# Fitting an antibody around a phage tail tryptophan

A tryptophan sits in a loop of phage tail protein I from an Acidobacteriota bacterium, and in our starting design all three heavy-chain binding loops meet it. The binder is an antibody Fv, whose light chain reaches across neighboring loops and helices.

The target, possibly one domain of the full protein: MSTELDRLYRGPDPGELPFGGVGTIILDAVCREPAPEVLERVRSVLSVVATKTRSTWPSDTEWQELLPPWFSAKLRVYTQAESDEIMARRRRKGWFEIPWDYGSWLDGIKERVWQWWRADIDGPYLRIELALESWPYSVGALEYLIKAAGARTVSVKE

The starting Fv: VH: QVQLVQSGAEVKKPGSSVKVSCKASGGTSYFYTESWVRQAPGQGLEWMGGITSNFGTENYAQKFQGRVTITADESTSTAYMELSSLRSEDTAVYYCARWESSRPRSKIESVVWGQGTLVTVSS VL: AIRMTQSPSSVSASVGDRVTITCRASQGFSEYTAWYQQKPGRAPKLLISTNANAQSGVPSRFSGGGSGRGFTLTISSLQLEDFATYYCQQFSSGRGTFGQGTKVEIK

All structures and binding effects here are computed, not measured, and may be mistaken. Each trial is compared with the current lead, the best design up to that point. Numbering is sequential along each chain. Antibody residues are marked heavy-chain or light-chain, and unmarked residues belong to the target.

## The heavy chain around Trp135

Trial 1: what does heavy-chain I108N do? The isoleucine, in CDR-H3, packs against Trp135 and Pro136.

Prediction: The edit is predicted to impair binding severely, and the variant cannot be placed reliably on the target. Asparagine is close in size but polar, so it probably makes a poor partner for these two largely nonpolar rings.

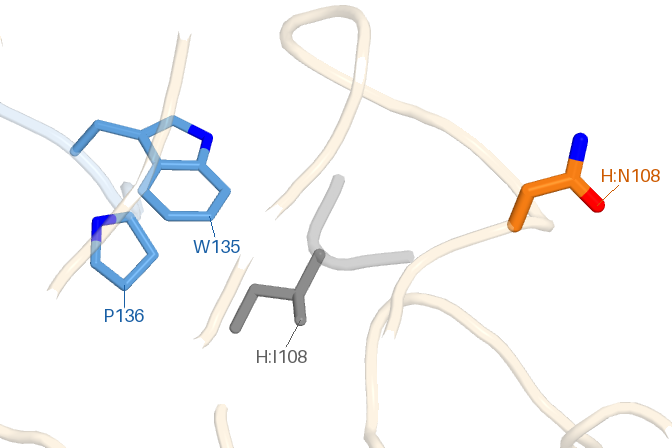
Heavy-chain I108N laid onto the earlier design's pose near Trp135 and Pro136, with the old side chain gray, the new one orange and target residues blue. Only one of the repeated predictions is pictured each time, with dashes for its possible hydrogen bonds; some don't hold up in repeat predictions, and the text doesn't count them.

Trial 2: how does heavy-chain S106Y fare? This CDR-H3 serine hydrogen-bonds to Trp135 through its backbone.

Prediction: Computed binding stays about the same. Tyrosine rests against Glu158 and the backbone bond disappears, perhaps an even trade. The serine stays.

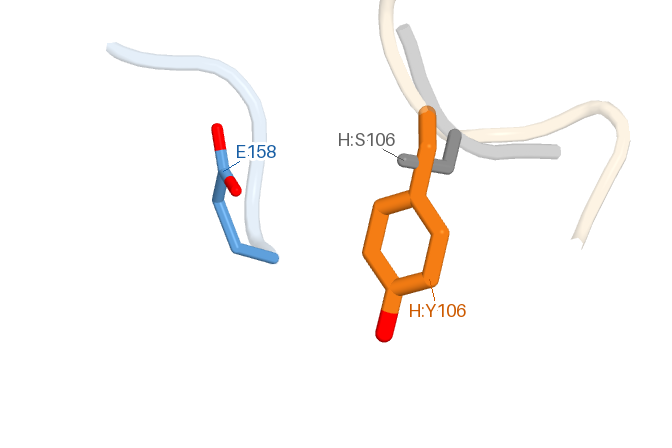
Heavy-chain S106Y beside Glu158.

Trial 3: does heavy-chain E100Q matter? The CDR-H3 glutamate only grazes Trp135.

Prediction: The modelled interface is essentially unchanged. Glutamine is just as peripheral, which suggests that the negative charge contributes little here.

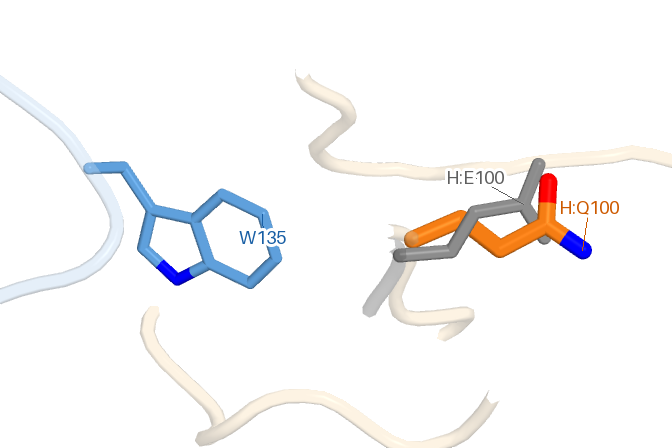
Heavy-chain E100Q near Trp135.

Trial 4: what about heavy-chain F31Y? This CDR-H1 phenylalanine lies against Val22 and Trp135.

Prediction: The edit is computed to be neutral. Tyrosine keeps both contacts, although heavy-chain Thr33 loses its hydrogen bond to the Trp135 backbone. The ring likely does the work, with or without a hydroxyl.

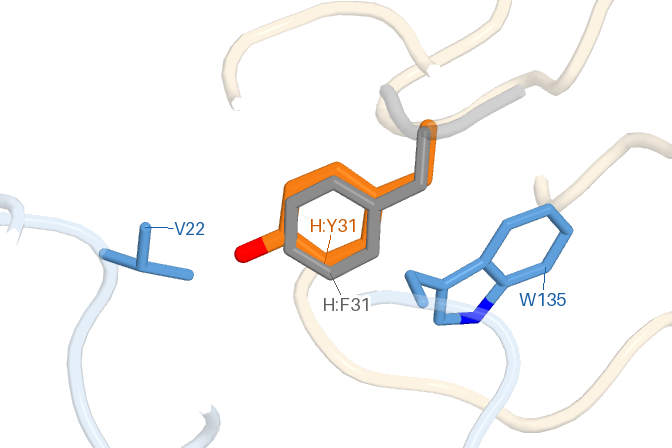
Heavy-chain F31Y with Val22 and Trp135.

Trial 5: how does the interface respond to heavy-chain S101G? The serine, in CDR-H3, sits against Trp135.

Prediction: This is expected neither to help nor to hurt. Glycine is almost out of reach of the tryptophan, so the serine's small contact appears dispensable.

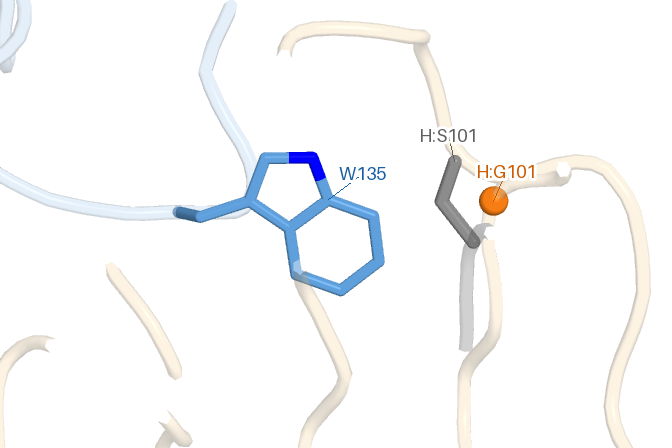
Heavy-chain S101G near Trp135.

Trial 6: what follows from heavy-chain R103K? This CDR-H3 arginine just brushes Glu158.

Prediction: The variant is a comparable predicted binder. Lysine keeps the charge but finds no lasting partner. Elsewhere, heavy-chain Thr57 bonds to the Glu133 backbone, the backbone of light-chain Gly28 bonds to Ser104, and light-chain Glu31 is no longer close to the like-charged Glu143. These shifts bring no net gain, and the starting design remains the current lead.

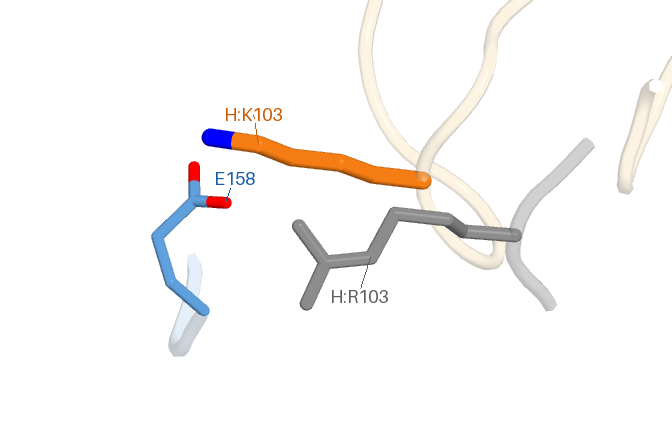
Heavy-chain R103K near Glu158.

## CDR-L1 between helix and loop

Trial 7: what happens with light-chain G28D? The glycine's backbone hydrogen-bonds to Asp107 on a target helix.

Prediction: The modelled interface deteriorates sharply, leaving no trustworthy bound arrangement. Aspartate adds bulk and negative charge close to an acidic residue, and it restricts the backbone. Any of these could be responsible.

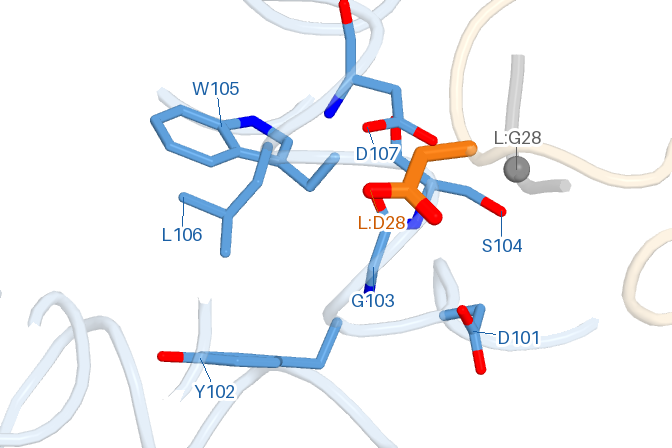
Light-chain G28D laid onto the earlier design's pose, beside target residues Asp101 through Asp107.

Trial 8: where does light-chain Y32L lead? The tyrosine packs along Pro136, Tyr137 and Ser138 and hydrogen-bonds to the backbone of the latter two.

Prediction: This edit is predicted to improve binding, and it joins the current lead. Leucine rests on Ser138 without those hydrogen bonds, while heavy-chain Phe55 gains contact with Trp135. A compact nonpolar side chain may let the target loop settle better between the two chains, despite touching less of it.

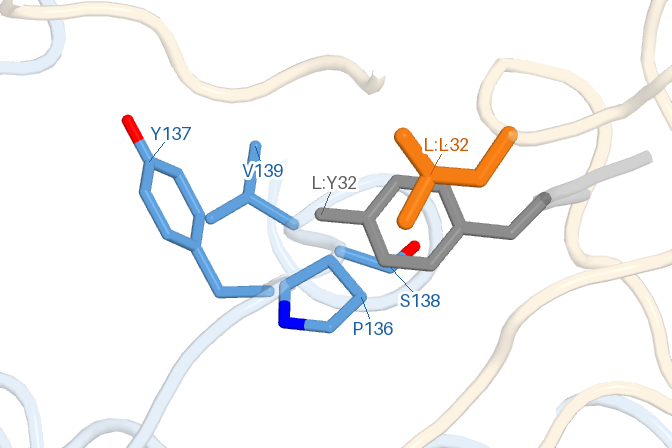
Light-chain Y32L with Pro136, Tyr137, Ser138 and Val139.

Trial 9: how does light-chain G28D behave with light-chain Leu32 in place? The glycine now makes only a glancing contact with Ser104.

Prediction: The variant is a far poorer predicted binder, again with no dependable placement. Since the glycine's bond to Asp107 is already absent, losing it cannot be the whole explanation. Tight space, charge or loop shape seems more likely.

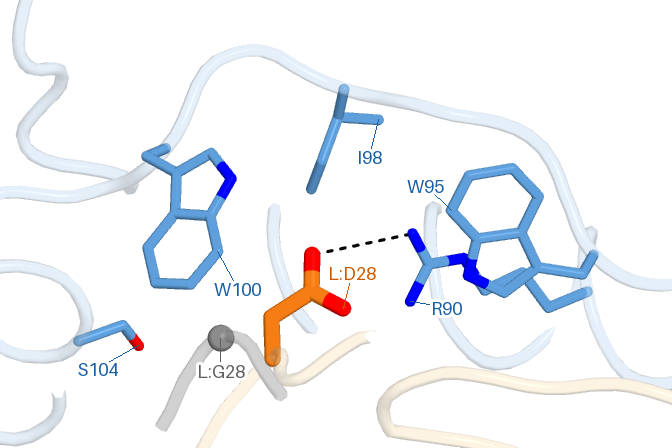
Light-chain G28D with Arg90, Trp95, Ile98, Trp100 and Ser104.

## The third loop of each chain

Trial 10: what is the effect of heavy-chain R105T? In the current lead, this CDR-H3 arginine engages the target only through a backbone hydrogen bond to Trp135.

Prediction: The edit is computed to be favorable and is carried forward. Threonine keeps the bond, and the backbone of heavy-chain Ser106 gains one to Tyr137. In the framework, light-chain Thr22 packs on Met87 and bonds to Arg91. Plausibly, a short branched residue positions the loop better than a long, flexible one whose charge has no target partner.

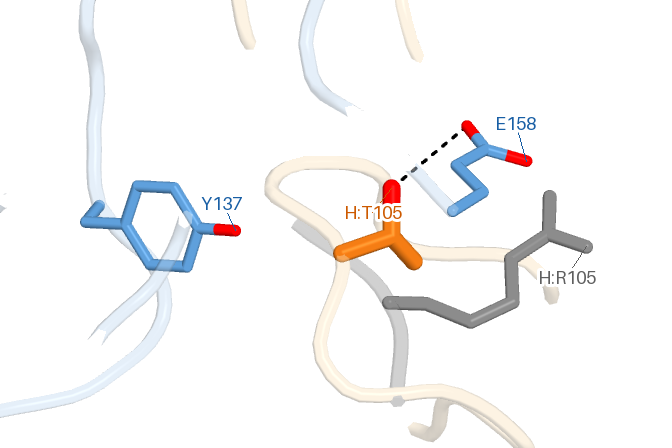
Heavy-chain R105T with Tyr137 and Glu158.

Trial 11: what does light-chain S93G change? This CDR-L3 serine hydrogen-bonds to both the side chain and backbone of Glu111.

Prediction: Expected binding holds level, and the serine stays. Glycine only skims Glu111 and Val113. Meanwhile heavy-chain Thr33, Thr52 and Thr57 rearrange their hydrogen bonds along Glu133 to Trp135, which may offset the loss.

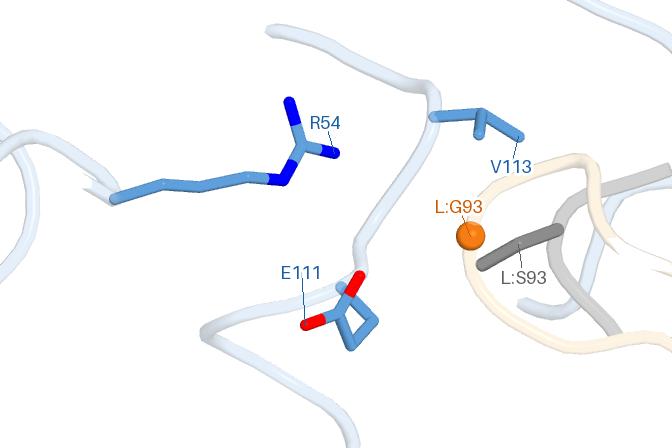
Light-chain S93G with Arg54, Glu111 and Val113.

Trial 12: how does heavy-chain R103K fare in this setting? The arginine now forms a salt bridge with Glu158.

Prediction: There is no appreciable change in modelled binding. Lysine hardly reaches Glu158, while light-chain Ser67 meets Trp95 and light-chain Arg69 bonds to the Gly103 backbone. Either the salt bridge is worth little or these distant gains balance it.

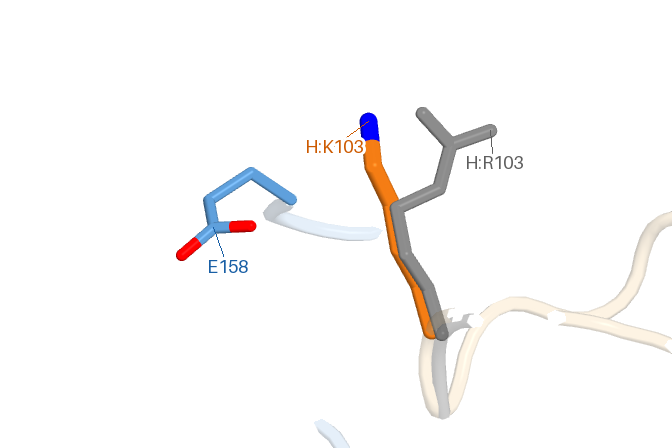
Heavy-chain R103K near Glu158.

## The first loop of each chain

Trial 13: what comes of light-chain S30D? The CDR-L1 serine lightly touches Ser138.

Prediction: The substitution is expected to hurt. Aspartate packs against Trp100, Ser138 and Gly140, and hydrogen-bonds to Ser138 and the Gly140 backbone. However, light-chain Thr22 loses its hold on Met87 and Arg91. The new bonds may not repay the cost of stripping water from a charged group and shifting the light chain.

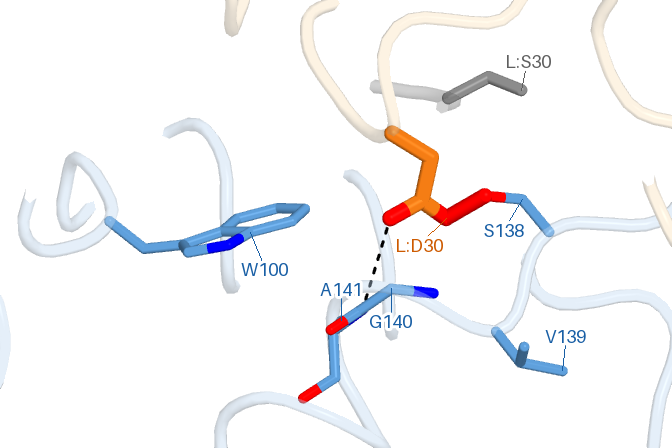
Light-chain S30D with Trp100, Ser138, Val139, Gly140 and Ala141.

Trial 14: what does light-chain L32R do? The leucine currently leans on Pro136.

Prediction: The result is a poorer predicted binder. Arginine lies along Tyr137 and Ser138 and bonds to the Tyr137 backbone. Heavy-chain Thr33 gains contact with Trp135 and light-chain Phe91 with Pro136, but heavy-chain Thr57 lets go of Ser134. Tyrosine and arginine both offer hydrogen bonds here and both trail leucine, suggesting that a compact nonpolar fit counts for more.

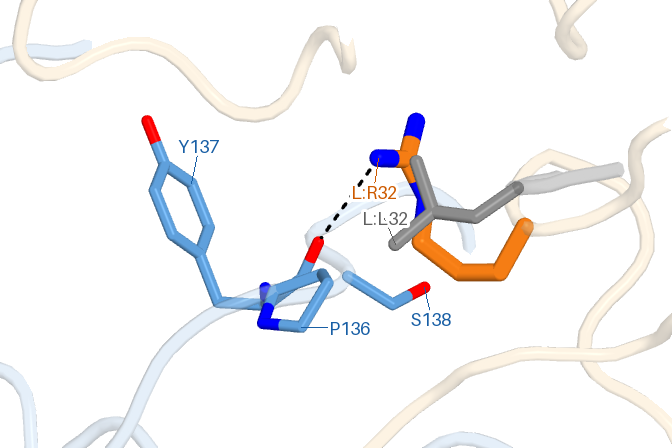
Light-chain L32R with Pro136, Tyr137 and Ser138.

Trial 15: how does heavy-chain F31W compare? The phenylalanine now contacts Val22, Leu132 and Trp135.

Prediction: The two are computed to bind about equally. Tryptophan retains Leu132 and Trp135 but leaves Val22. With the earlier tyrosine result, this suggests that the position accepts any of the three aromatic residues.

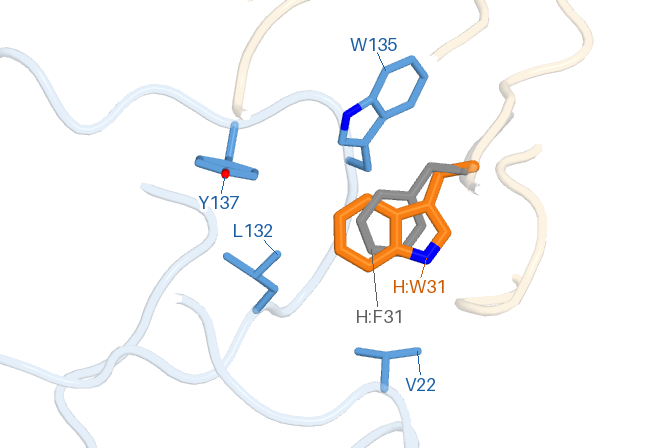
Heavy-chain F31W with Val22, Leu132, Trp135 and Tyr137.

Trial 16: and light-chain F29W? This CDR-L1 phenylalanine nestles against Trp100, Ser104 and Gly140.

Prediction: The modelled interface neither improves nor deteriorates appreciably. The larger ring keeps Trp100 and Ser104 but not Gly140, and light-chain Thr22 loses its bond to Arg91. Extra aromatic surface seems to buy nothing, and phenylalanine stays.

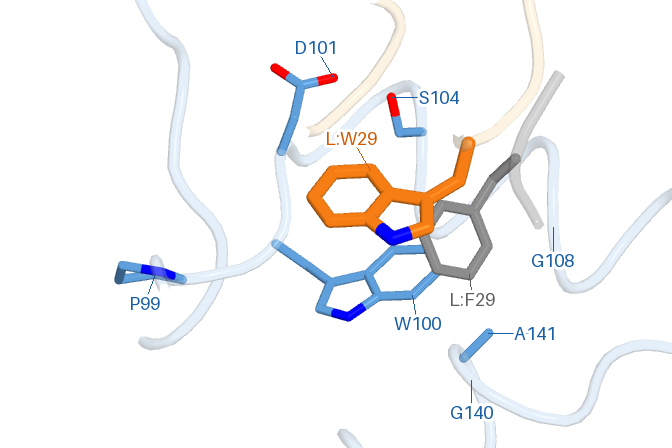
Light-chain F29W among target residues including Trp100, Ser104 and Gly140.

## CDR-H3 along Tyr137

Trial 17: what happens with heavy-chain S106G? The serine now packs against Tyr137 and hydrogen-bonds to it through its own backbone.

Prediction: The edit is predicted to improve binding greatly, and it is kept. Glycine pairs backbone to backbone with Tyr137 and also bonds to Glu158. Elsewhere, the backbone of light-chain Gly66 bonds to Arg90, while heavy-chain Pro104 releases Tyr137 and light-chain Thr22 releases Arg91. Bulky tyrosine was neutral here in the starting design, so size alone is an unlikely explanation. Glycine may allow a backbone shape that neither serine nor tyrosine adopts easily.

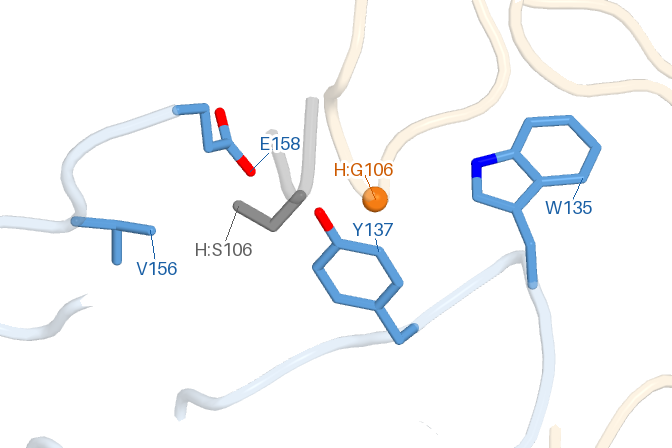
Heavy-chain S106G with Trp135, Tyr137, Val156 and Glu158.

## What this target wants from a binder

The best design combines heavy-chain R105T/S106G with light-chain Y32L. It is a far better predicted binder than the start, and its interface is modelled with confidence.

Its sequences: VH: QVQLVQSGAEVKKPGSSVKVSCKASGGTSYFYTESWVRQAPGQGLEWMGGITSNFGTENYAQKFQGRVTITADESTSTAYMELSSLRSEDTAVYYCARWESSRPTGKIESVVWGQGTLVTVSS VL: AIRMTQSPSSVSASVGDRVTITCRASQGFSELTAWYQQKPGRAPKLLISTNANAQSGVPSRFSGGGSGRGFTLTISSLQLEDFATYYCQQFSSGRGTFGQGTKVEIK

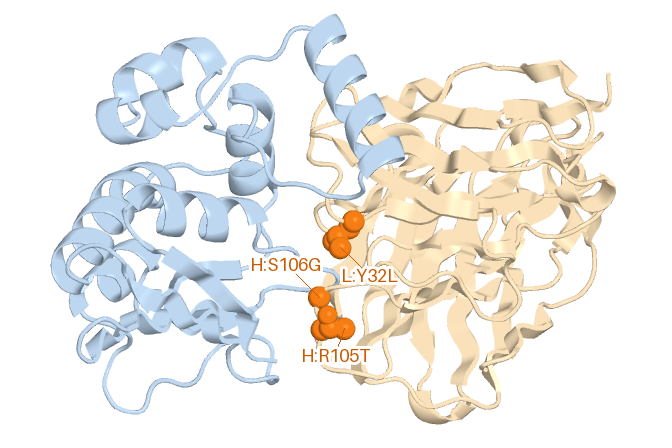
The whole final complex, with the target pale blue, the binder pale orange and side chains that differ from the start as orange spheres.

The predictions favor a largely nonpolar cradle for Trp135 and Pro136. Heavy-chain Ile108 and Trp99 touch both, while heavy-chain Phe31 and Phe55 add aromatic surface against the tryptophan. Of these, only positions 108 and 31 are tested: the first appears to need nonpolar character, and the second accepts different aromatic rings.

Along Trp135 to Ser138, the predictions favor close backbone contact and modest side chains. That means short threonine at heavy-chain 105, flexible glycine at heavy-chain 106, and leucine at light-chain 32 covering Pro136 to Ser138. Further along the light chain, they favor keeping Gly28 beside Asp107, with either phenylalanine or tryptophan at position 29 against Trp100. Light-chain framework residues also reach the helix carrying Met87, Arg90 and Arg91, though no trial edits them.

The edits to avoid, by these predictions, are asparagine at heavy-chain 108 and added charge in CDR-L1: aspartate at light-chain 28 or 30, and arginine at light-chain 32. The salt bridge from heavy-chain Arg103 and the hydrogen bonds from light-chain Ser93 look expendable. On this surface, computed binding seems to depend more on how well the loops fit than on how many polar contacts a side chain adds.